The target is a PqqD family protein from Candidatus Thiosymbion oneisti.

Target sequence: MTPLPKEITISSKLLFQELGDETVLLDLENELYYSLDEVGMRLWQLFAENGNPEAAMKQLLTEYDVDEARLRKDMHVLIDELREAKLITVIP

Starting nanobody (VHH), numbered sequentially rather than by an antibody scheme: EVQLVESGGGLVQTGDSLRLSCAASGSVTGFNRMAWFRQAPGKQRELVARVSVFDFRVYADFAKVRFTISRDTAKQTVYLQMSSLRPEDTAVYYCAVQVGGVEYWGQGTQVTVSS

The predicted pose of the binder on its target:
Amino acid sequence: MTPLPKEITISSKLLFQELGDETVLLDLENELYYSLDEVGMRLWQLFAENGNPEAAMKQLLTEYDVDEARLRKDMHVLIDELREAKLITVIP
Amino acid sequence: EVQLVESGGGLVQTGDSLRLSCAASGSVTGFNRMAWFRQAPGKQRELVARVSVFDFRVYADFAKVRFTISRDTAKQTVYLQMSSLRPEDTAVYYCAVQVGGVEYWGQGTQVTVSS
Repeated sequence: MTPLPKEITISSKLLFQELGDETVLLDLENELYYSLDEVGMRLWQLFAENGNPEAAMKQLLTEYDVDEARLRKDMHVLIDELREAKLITVIP
Repeated sequence: EVQLVESGGGLVQTGDSLRLSCAASGSVTGFNRMAWFRQAPGKQRELVARVSVFDFRVYADFAKVRFTISRDTAKQTVYLQMSSLRPEDTAVYYCAVQVGGVEYWGQGTQVTVSS
């Protein structure tokens, strides 16, 4: 089981807007459109509050009835996707 | 091994709507991400839309208003709903999926939009 990164930083070039149950993120530099579901939106908020993904996962497990191993696997994928899109920076 | 079957392409007129489908076949469970790309003659292949875990969706600028990516996780199928089609949307549309770090591509479906 691979540990989640210890620290991430959210890009300062993003505009955050909630539309119902979705997070809509606009990349001001590239005019790209992104969205996330409810759980993803909550993770984004937790990342914004605390740049520690392990802490965010632990908080999410108190809020949702989900399997930790599955959540950890999906969080690795999400963090990679966000990093590839340059929406976050991962600190080694 | 994963095989991808695209369907729904064809010849349509400006202003029409079209829905593309891509179904995965084979002994595979769970895709990390699913995407649509397109390639017009003489141009580079470009991302249209992508969806991954937590329904993280990414749209190219040209697609953000007119196209919607969605998926049916139970059927391992990804869709691209295209509306208000224009002649410049004419291209071969390719489905791509990622499983365990490996990327698979479909053979493409032709979309031709006439004026």

All structures and changes in binding described here are computed predictions, not measurements.

The first variant combines N32Y in CDR1, where the asparagine touches target V77, with V58R in CDR2, where the valine rests on target Y34. The predicted effect is strongly negative, and the starting design remains the template for further swaps. No reliable pose emerges. The larger side chains may not fit, but either swap could be responsible.

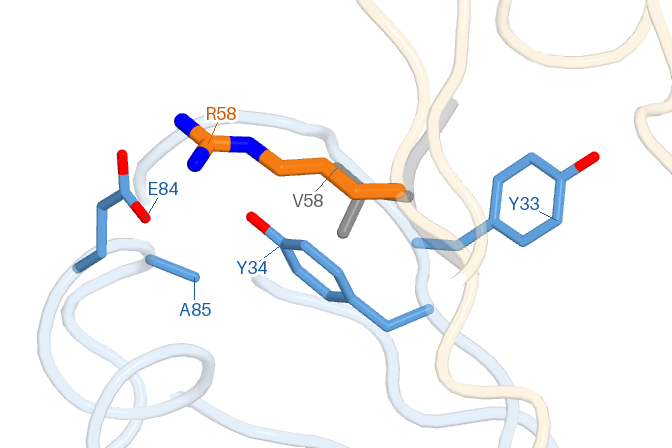
V58R near target Y33, Y34, E84 and A85, with the old side chain gray, the new one orange and target residues blue. In every panel, a dashed line is a polar contact in that particular model; only those that persist from model to model count as bonds in the text.

S52R and D55V alter two CDR2 residues: S52 lies against target E81, and D55 against the like-charged target D37. Together they have a large negative predicted effect, and the binder cannot be placed with confidence. Both look electrostatically reasonable, so crowding by arginine or a disturbed loop shape may be the cause.

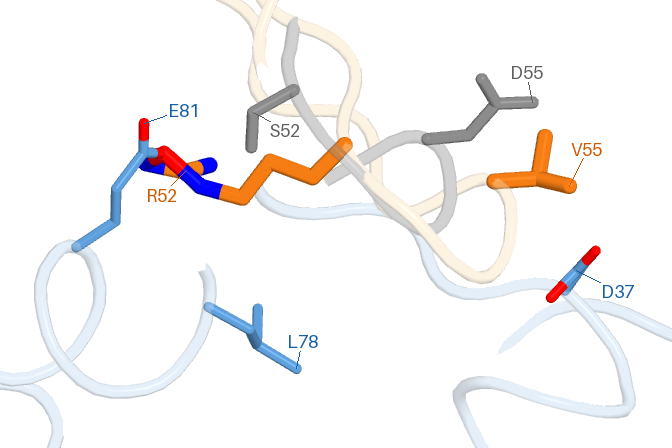
S52R and D55V with target D37, L78 and E81.

Also in CDR2, F56E replaces a ring nestled among target Y34, L36, L78, E81, L82 and L87, while Y59R replaces a residue whose backbone hydrogen-bonds to that of target Y33. The predicted effect is sharply negative, with no dependable pose. Burying a carboxylate among leucines and beside E81 is probably costly, although Y59R may contribute.

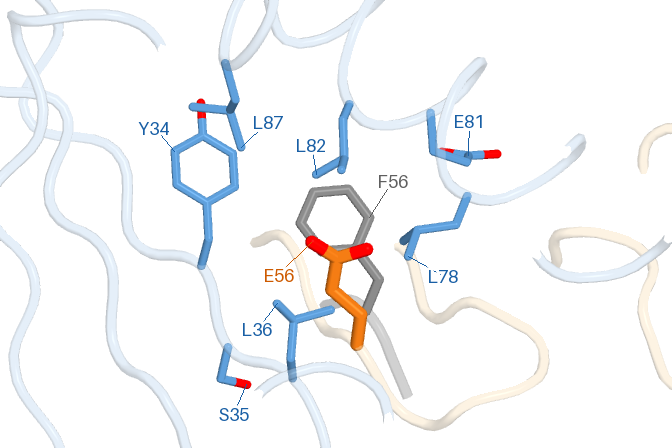
F56E, laid onto the template's pose, among target Y34, L36, L78, E81, L82 and L87.

F54I changes a CDR2 residue that contacts target V39, G40, L43, L71, D74 and L78 and forms a backbone hydrogen bond with target D37. Here the predicted effect is negative. Isoleucine touches only target D74, V77 and L78, the backbone bond is gone, and binder R50 loses its salt bridge to target E81. Hydrophobicity alone seems insufficient, as the shorter, branched side chain does not fill the ring's pocket between the helices.

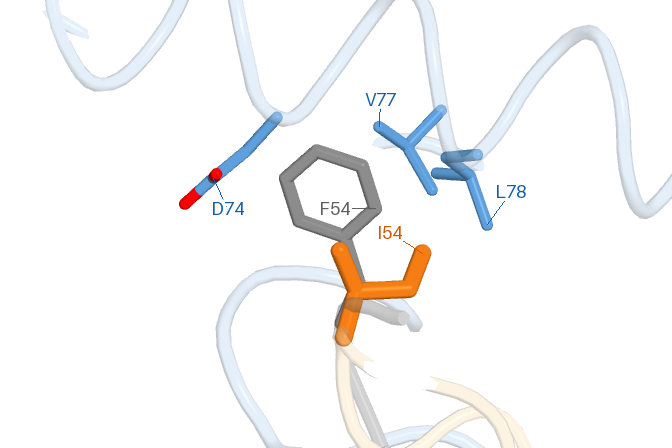
F54I with target D74, V77 and L78, the old binder laid onto the new pose.

N32V replaces the CDR1 asparagine beside target V77. The predicted effect is neutral, so the template is unchanged. Valine keeps that contact, and binder S52 gains a hydrogen bond to target E81. The asparagine's amide appears dispensable.

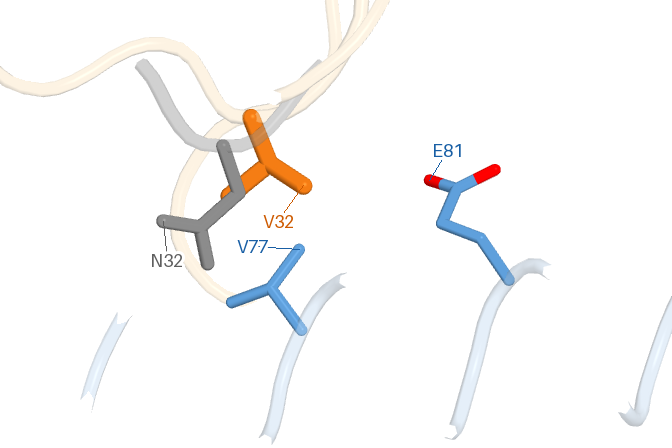
N32V near target V77 and E81.

The next variant pairs F56S, at the ring held by target Y34 and the neighboring leucines, with R57L, at a CDR2 arginine that forms a salt bridge with target E22 and a backbone hydrogen bond with target S35. A strongly negative effect is predicted, and the pose is uncertain. Serine would leave the hydrophobic pocket largely empty and leucine cannot form the salt bridge, but their costs cannot be separated.

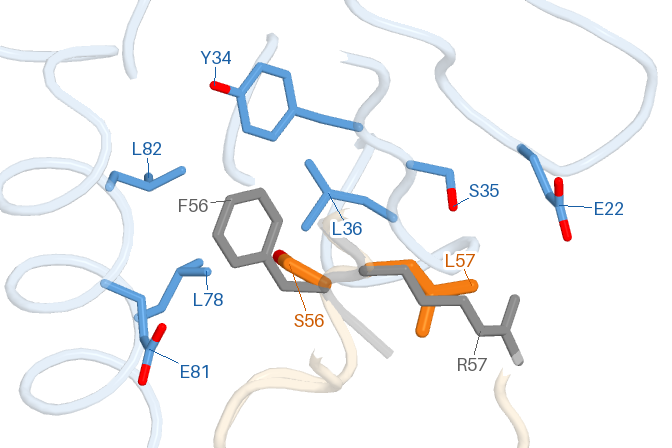
F56S and R57L, laid onto the template's pose, with target E22, Y34, S35, L36, L78 and L82.

Q98R changes a CDR3 glutamine that has no stable contact with the target. The predicted effect is positive, and this variant becomes the template. The arginine forms a salt bridge with target E84, which binder R33 also engages. Its length and charge probably suit this acidic stretch of helix.

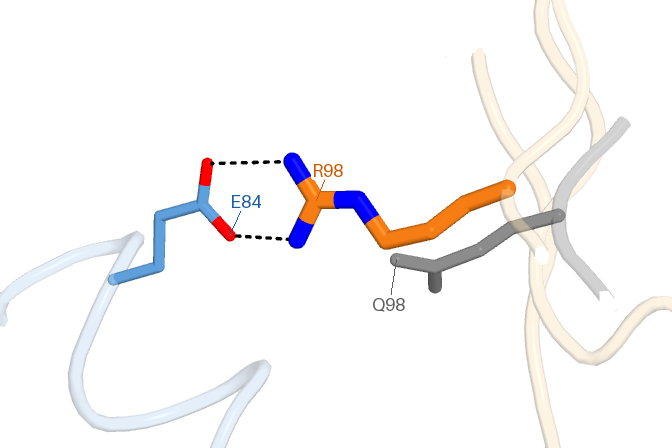
Q98R and target E84.

Y59W enlarges the residue paired through its backbone with target Y33, and the accompanying R98N replaces the arginine that reaches target E84. Overall the predicted effect is neutral, and neither swap is kept. Tryptophan retains the backbone bond and lies against target Y33, Y34 and S35, while binder K64 gains a hydrogen bond to target Y33. N98 makes no lasting contact. The added packing may offset the lost salt bridge, though Y59W is not tested alone.

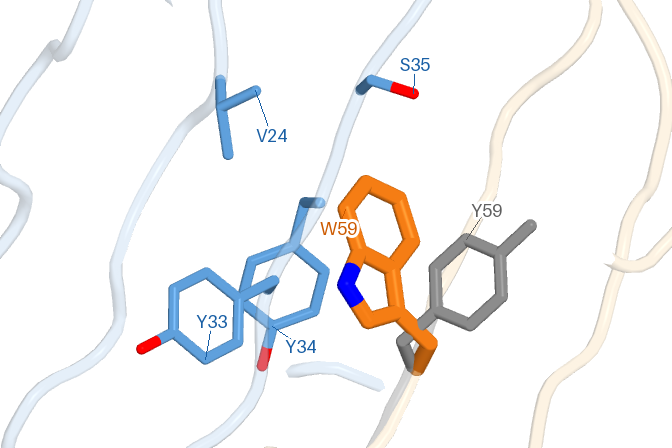
Y59W with target V24, Y33, Y34 and S35.

R98A on its own trims the arginine paired with target E84 to a methyl group. Its predicted effect is negative. Alanine does not reach the target, and binder R33 loses its packing against target E81. This supports the inference that the salt bridge from position 98 is useful.

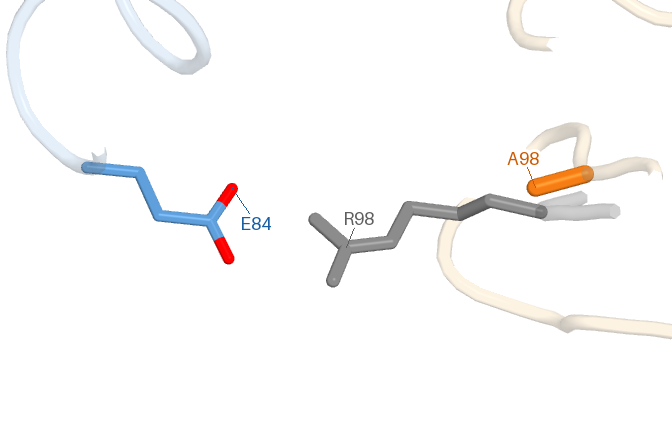
R98A and target E84.

N32D puts a negative charge on the CDR1 residue touching target V77. The predicted effect is negligible, and the template stands. Aspartate keeps the contact and adds a salt bridge to target K73, but binder F54 loses touch with target M75, and binder V58 with target L32. Those losses, or the cost of desolvating the charges, may cancel any gain.

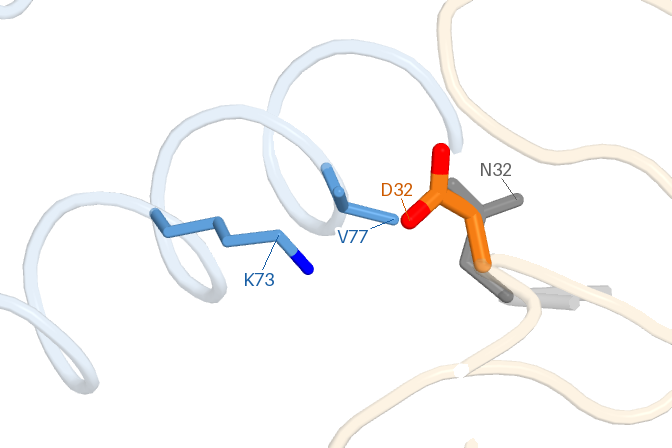
N32D with target K73 and V77.

In CDR2, R50V replaces an arginine that forms a salt bridge with target E81. The swap has a negative predicted effect. Valine makes no steady contact, and binder R33 loses its salt bridge to target E84, although binder S52 gains a hydrogen bond to target E81. R50 probably helps sustain the charge network over this helix.

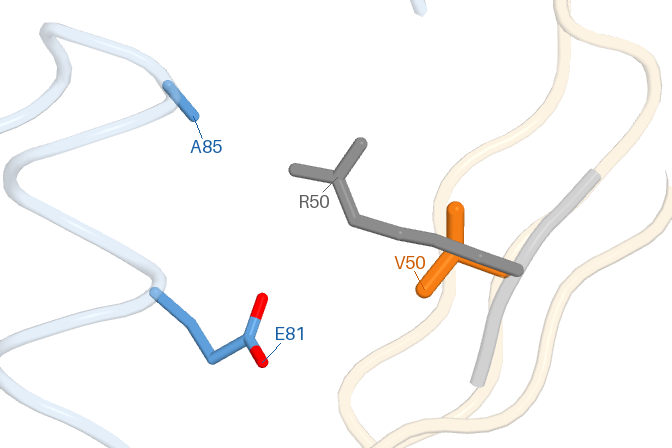
R50V near target E81 and A85.

R33D reverses the charge of a CDR1 residue that rests on target E81 and forms salt bridges with both it and E84. The predicted effect is negative and large. Aspartate now sits near the like charge of target E81, binder R50 loses its own bridge to that glutamate, and binder N32 leaves target V77. Repulsion in place of attraction likely unsettles the neighboring contacts too.

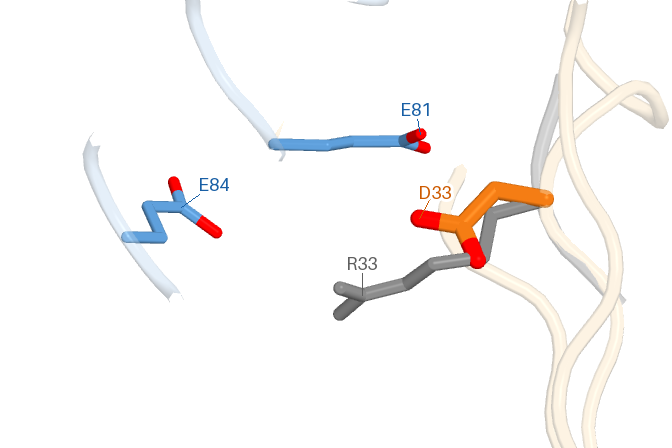
R33D with target E81 and E84.

F54K and R98Y replace, respectively, the ring in the pocket around target V39, L43 and L78 and the arginine paired with target E84. For this variant the predicted effect is heavily negative, and no trustworthy pose is found. Lysine would bring a charge into a largely nonpolar pocket and tyrosine cannot form the salt bridge, so both may contribute.

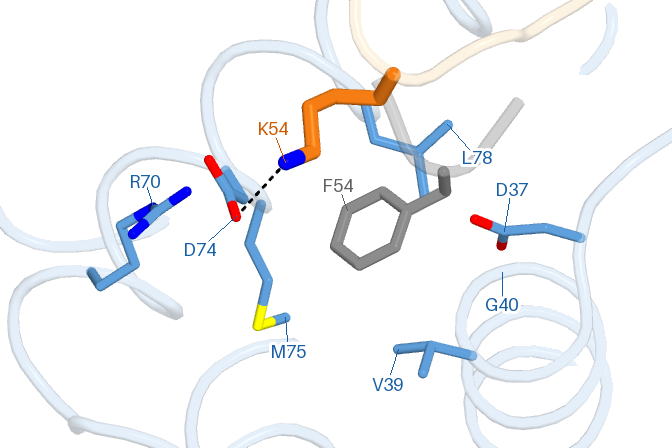
F54K with target D37, V39, G40, D74, M75 and L78.

F56R is combined with R57H. In the template, F56 occupies the pocket containing target L36, L78 and L82, and R57 bonds to the backbone of target S35. A large negative effect is predicted, without a well-defined pose. Despite the nearby target E81, the pocket is probably too hydrophobic for arginine, though the histidine's share is unknown.

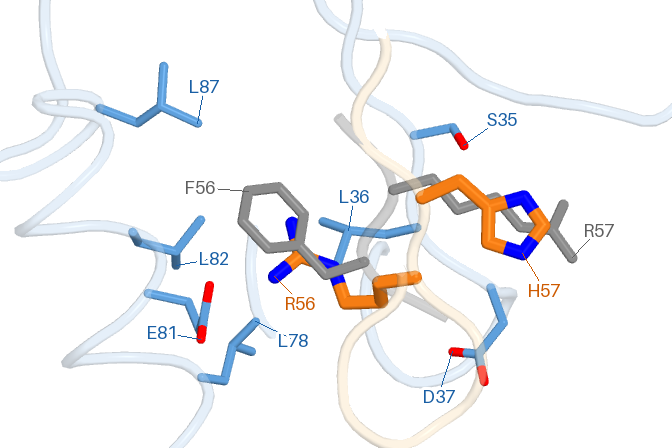
F56R and R57H, laid onto the template's pose, with target S35, L36, L78, E81, L82 and L87.

G30D adds a side chain to a CDR1 glycine with no steady target contact. The predicted effect is essentially nil, and the swap is not adopted here. Aspartate forms a salt bridge with target K73, as it does from position 32. Water may compete well enough with this pairing to leave little net benefit.

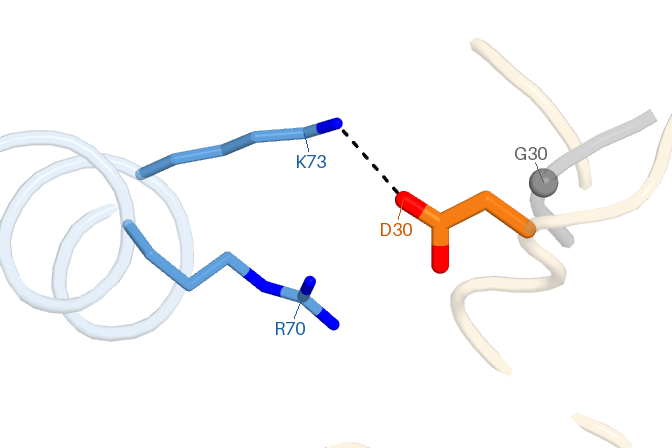
G30D near target R70 and K73.

F56H exchanges only the ring that sits among target Y34, L36, L78, E81, L82 and L87. The predicted effect is strongly negative. The binder adopts a different pose, with histidine against target V39 and Y64. Even an aromatic replacement seems unable to hold the original pocket when it is smaller and more polar, which suggests that losing F56 could also explain the earlier paired swaps at this position.

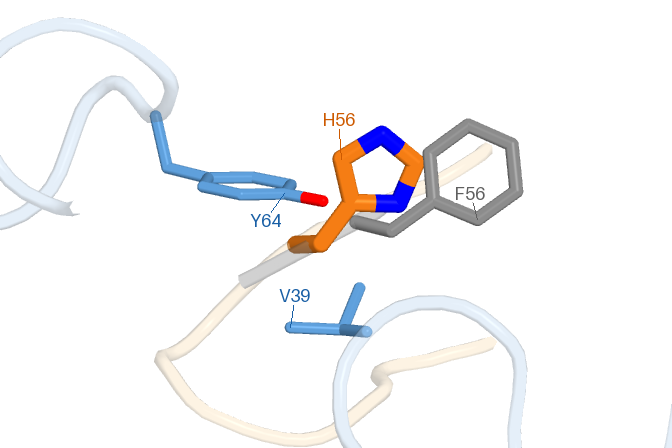
F56H with target V39 and Y64, the old binder laid onto the new pose.

S52T adds a methyl group to the CDR2 serine lying against target E81. For this small change the predicted effect is negative. Threonine still touches target E81, and binder K64 gains a hydrogen bond to target Y33, so the contacts do not explain the result. There may be too little room for a branched side chain.

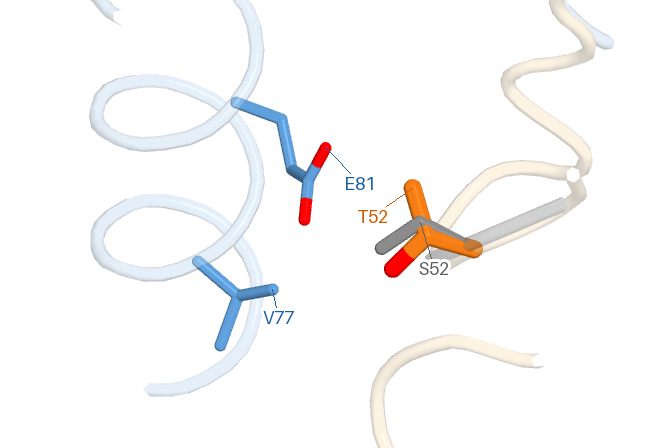
S52T near target V77 and E81.

G30D, at the glycine without a steady contact, is now combined with S52A, at the serine beside target E81. The pair's predicted effect is positive, and both swaps enter the template. D30 pairs with target K73 and A52 rests against target E81, while a few contacts lapse, including a backbone hydrogen bond between binder D61 and target E31. Since G30D alone is neutral, alanine probably supplies the gain, either by itself or together with D30. A small side chain with no hydroxyl to desolvate may fit best here.

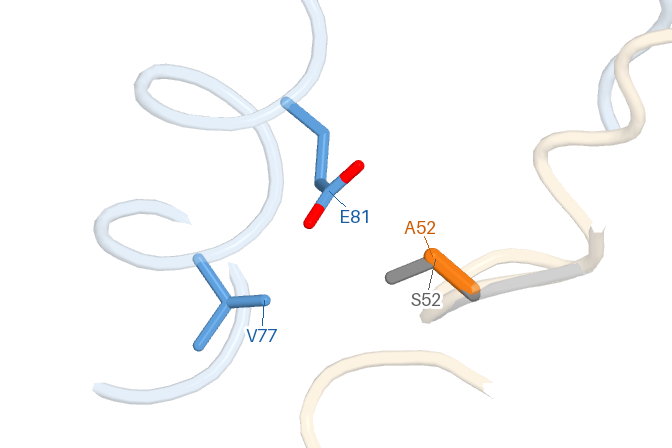
S52A near target V77 and E81.

R57T shortens the CDR2 residue that pairs with the backbone of target S35. The predicted effect is neutral, and R57 is retained. Threonine preserves the backbone bond, binder V58 regains contact with target L32, and binder D61 bonds to target E31 again. This position appears to act mainly through its main chain.

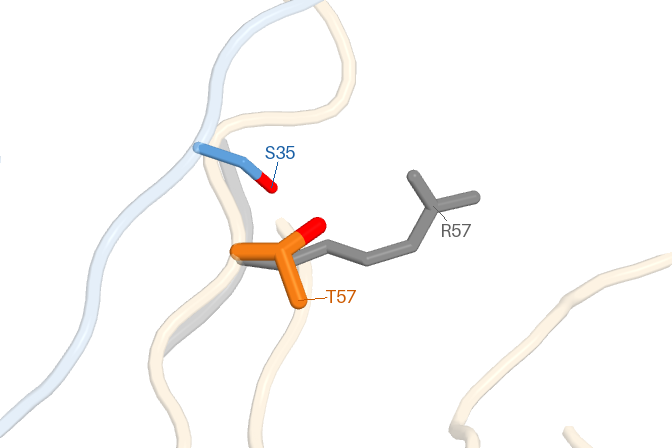
R57T and target S35.

The best design overall carries G30D, S52A and Q98R. Relative to the starting nanobody, its predicted effect on binding is strongly positive, and its interface is modelled with confidence.

Final sequence: EVQLVESGGGLVQTGDSLRLSCAASGSVTDFNRMAWFRQAPGKQRELVARVAVFDFRVYADFAKVRFTISRDTAKQTVYLQMSSLRPEDTAVYYCAVRVGGVEYWGQGTQVTVSS

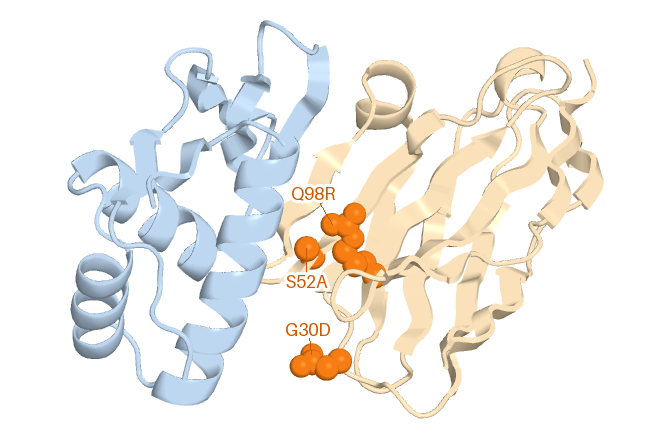
The final complex, with the target pale blue, the binder pale orange and the side chains that differ from the start as orange spheres.

For this target, the predictions favor a CDR2 anchored by two phenylalanines. Binder F54 fills the pocket around target V39, G40, L43, L71 and L78, and binder F56 the one around target Y34, L36, L78, L82 and L87. Every variant replacing either ring has a negative predicted effect, including the conservative F54I and F56H. Alongside them, binder positions 57 and 59 pair with the backbone of target S35 and Y33, and tolerate threonine and apparently tryptophan, respectively.

The acidic helix face bearing target E81 and E84 favors arginine at binder positions 33, 50 and 98, although the R50 salt bridge is not a steady contact in the final model. Position 52 is best kept small and unbranched, with alanine favored in the presence of D30. Position 32 accepts asparagine, valine or aspartate, and a salt bridge to target K73 brings no clear predicted gain by itself. The changes to avoid are polar or charged side chains in the phenylalanine pockets, added bulk at position 52, and lost or reversed positive charge opposite target E81 and E84.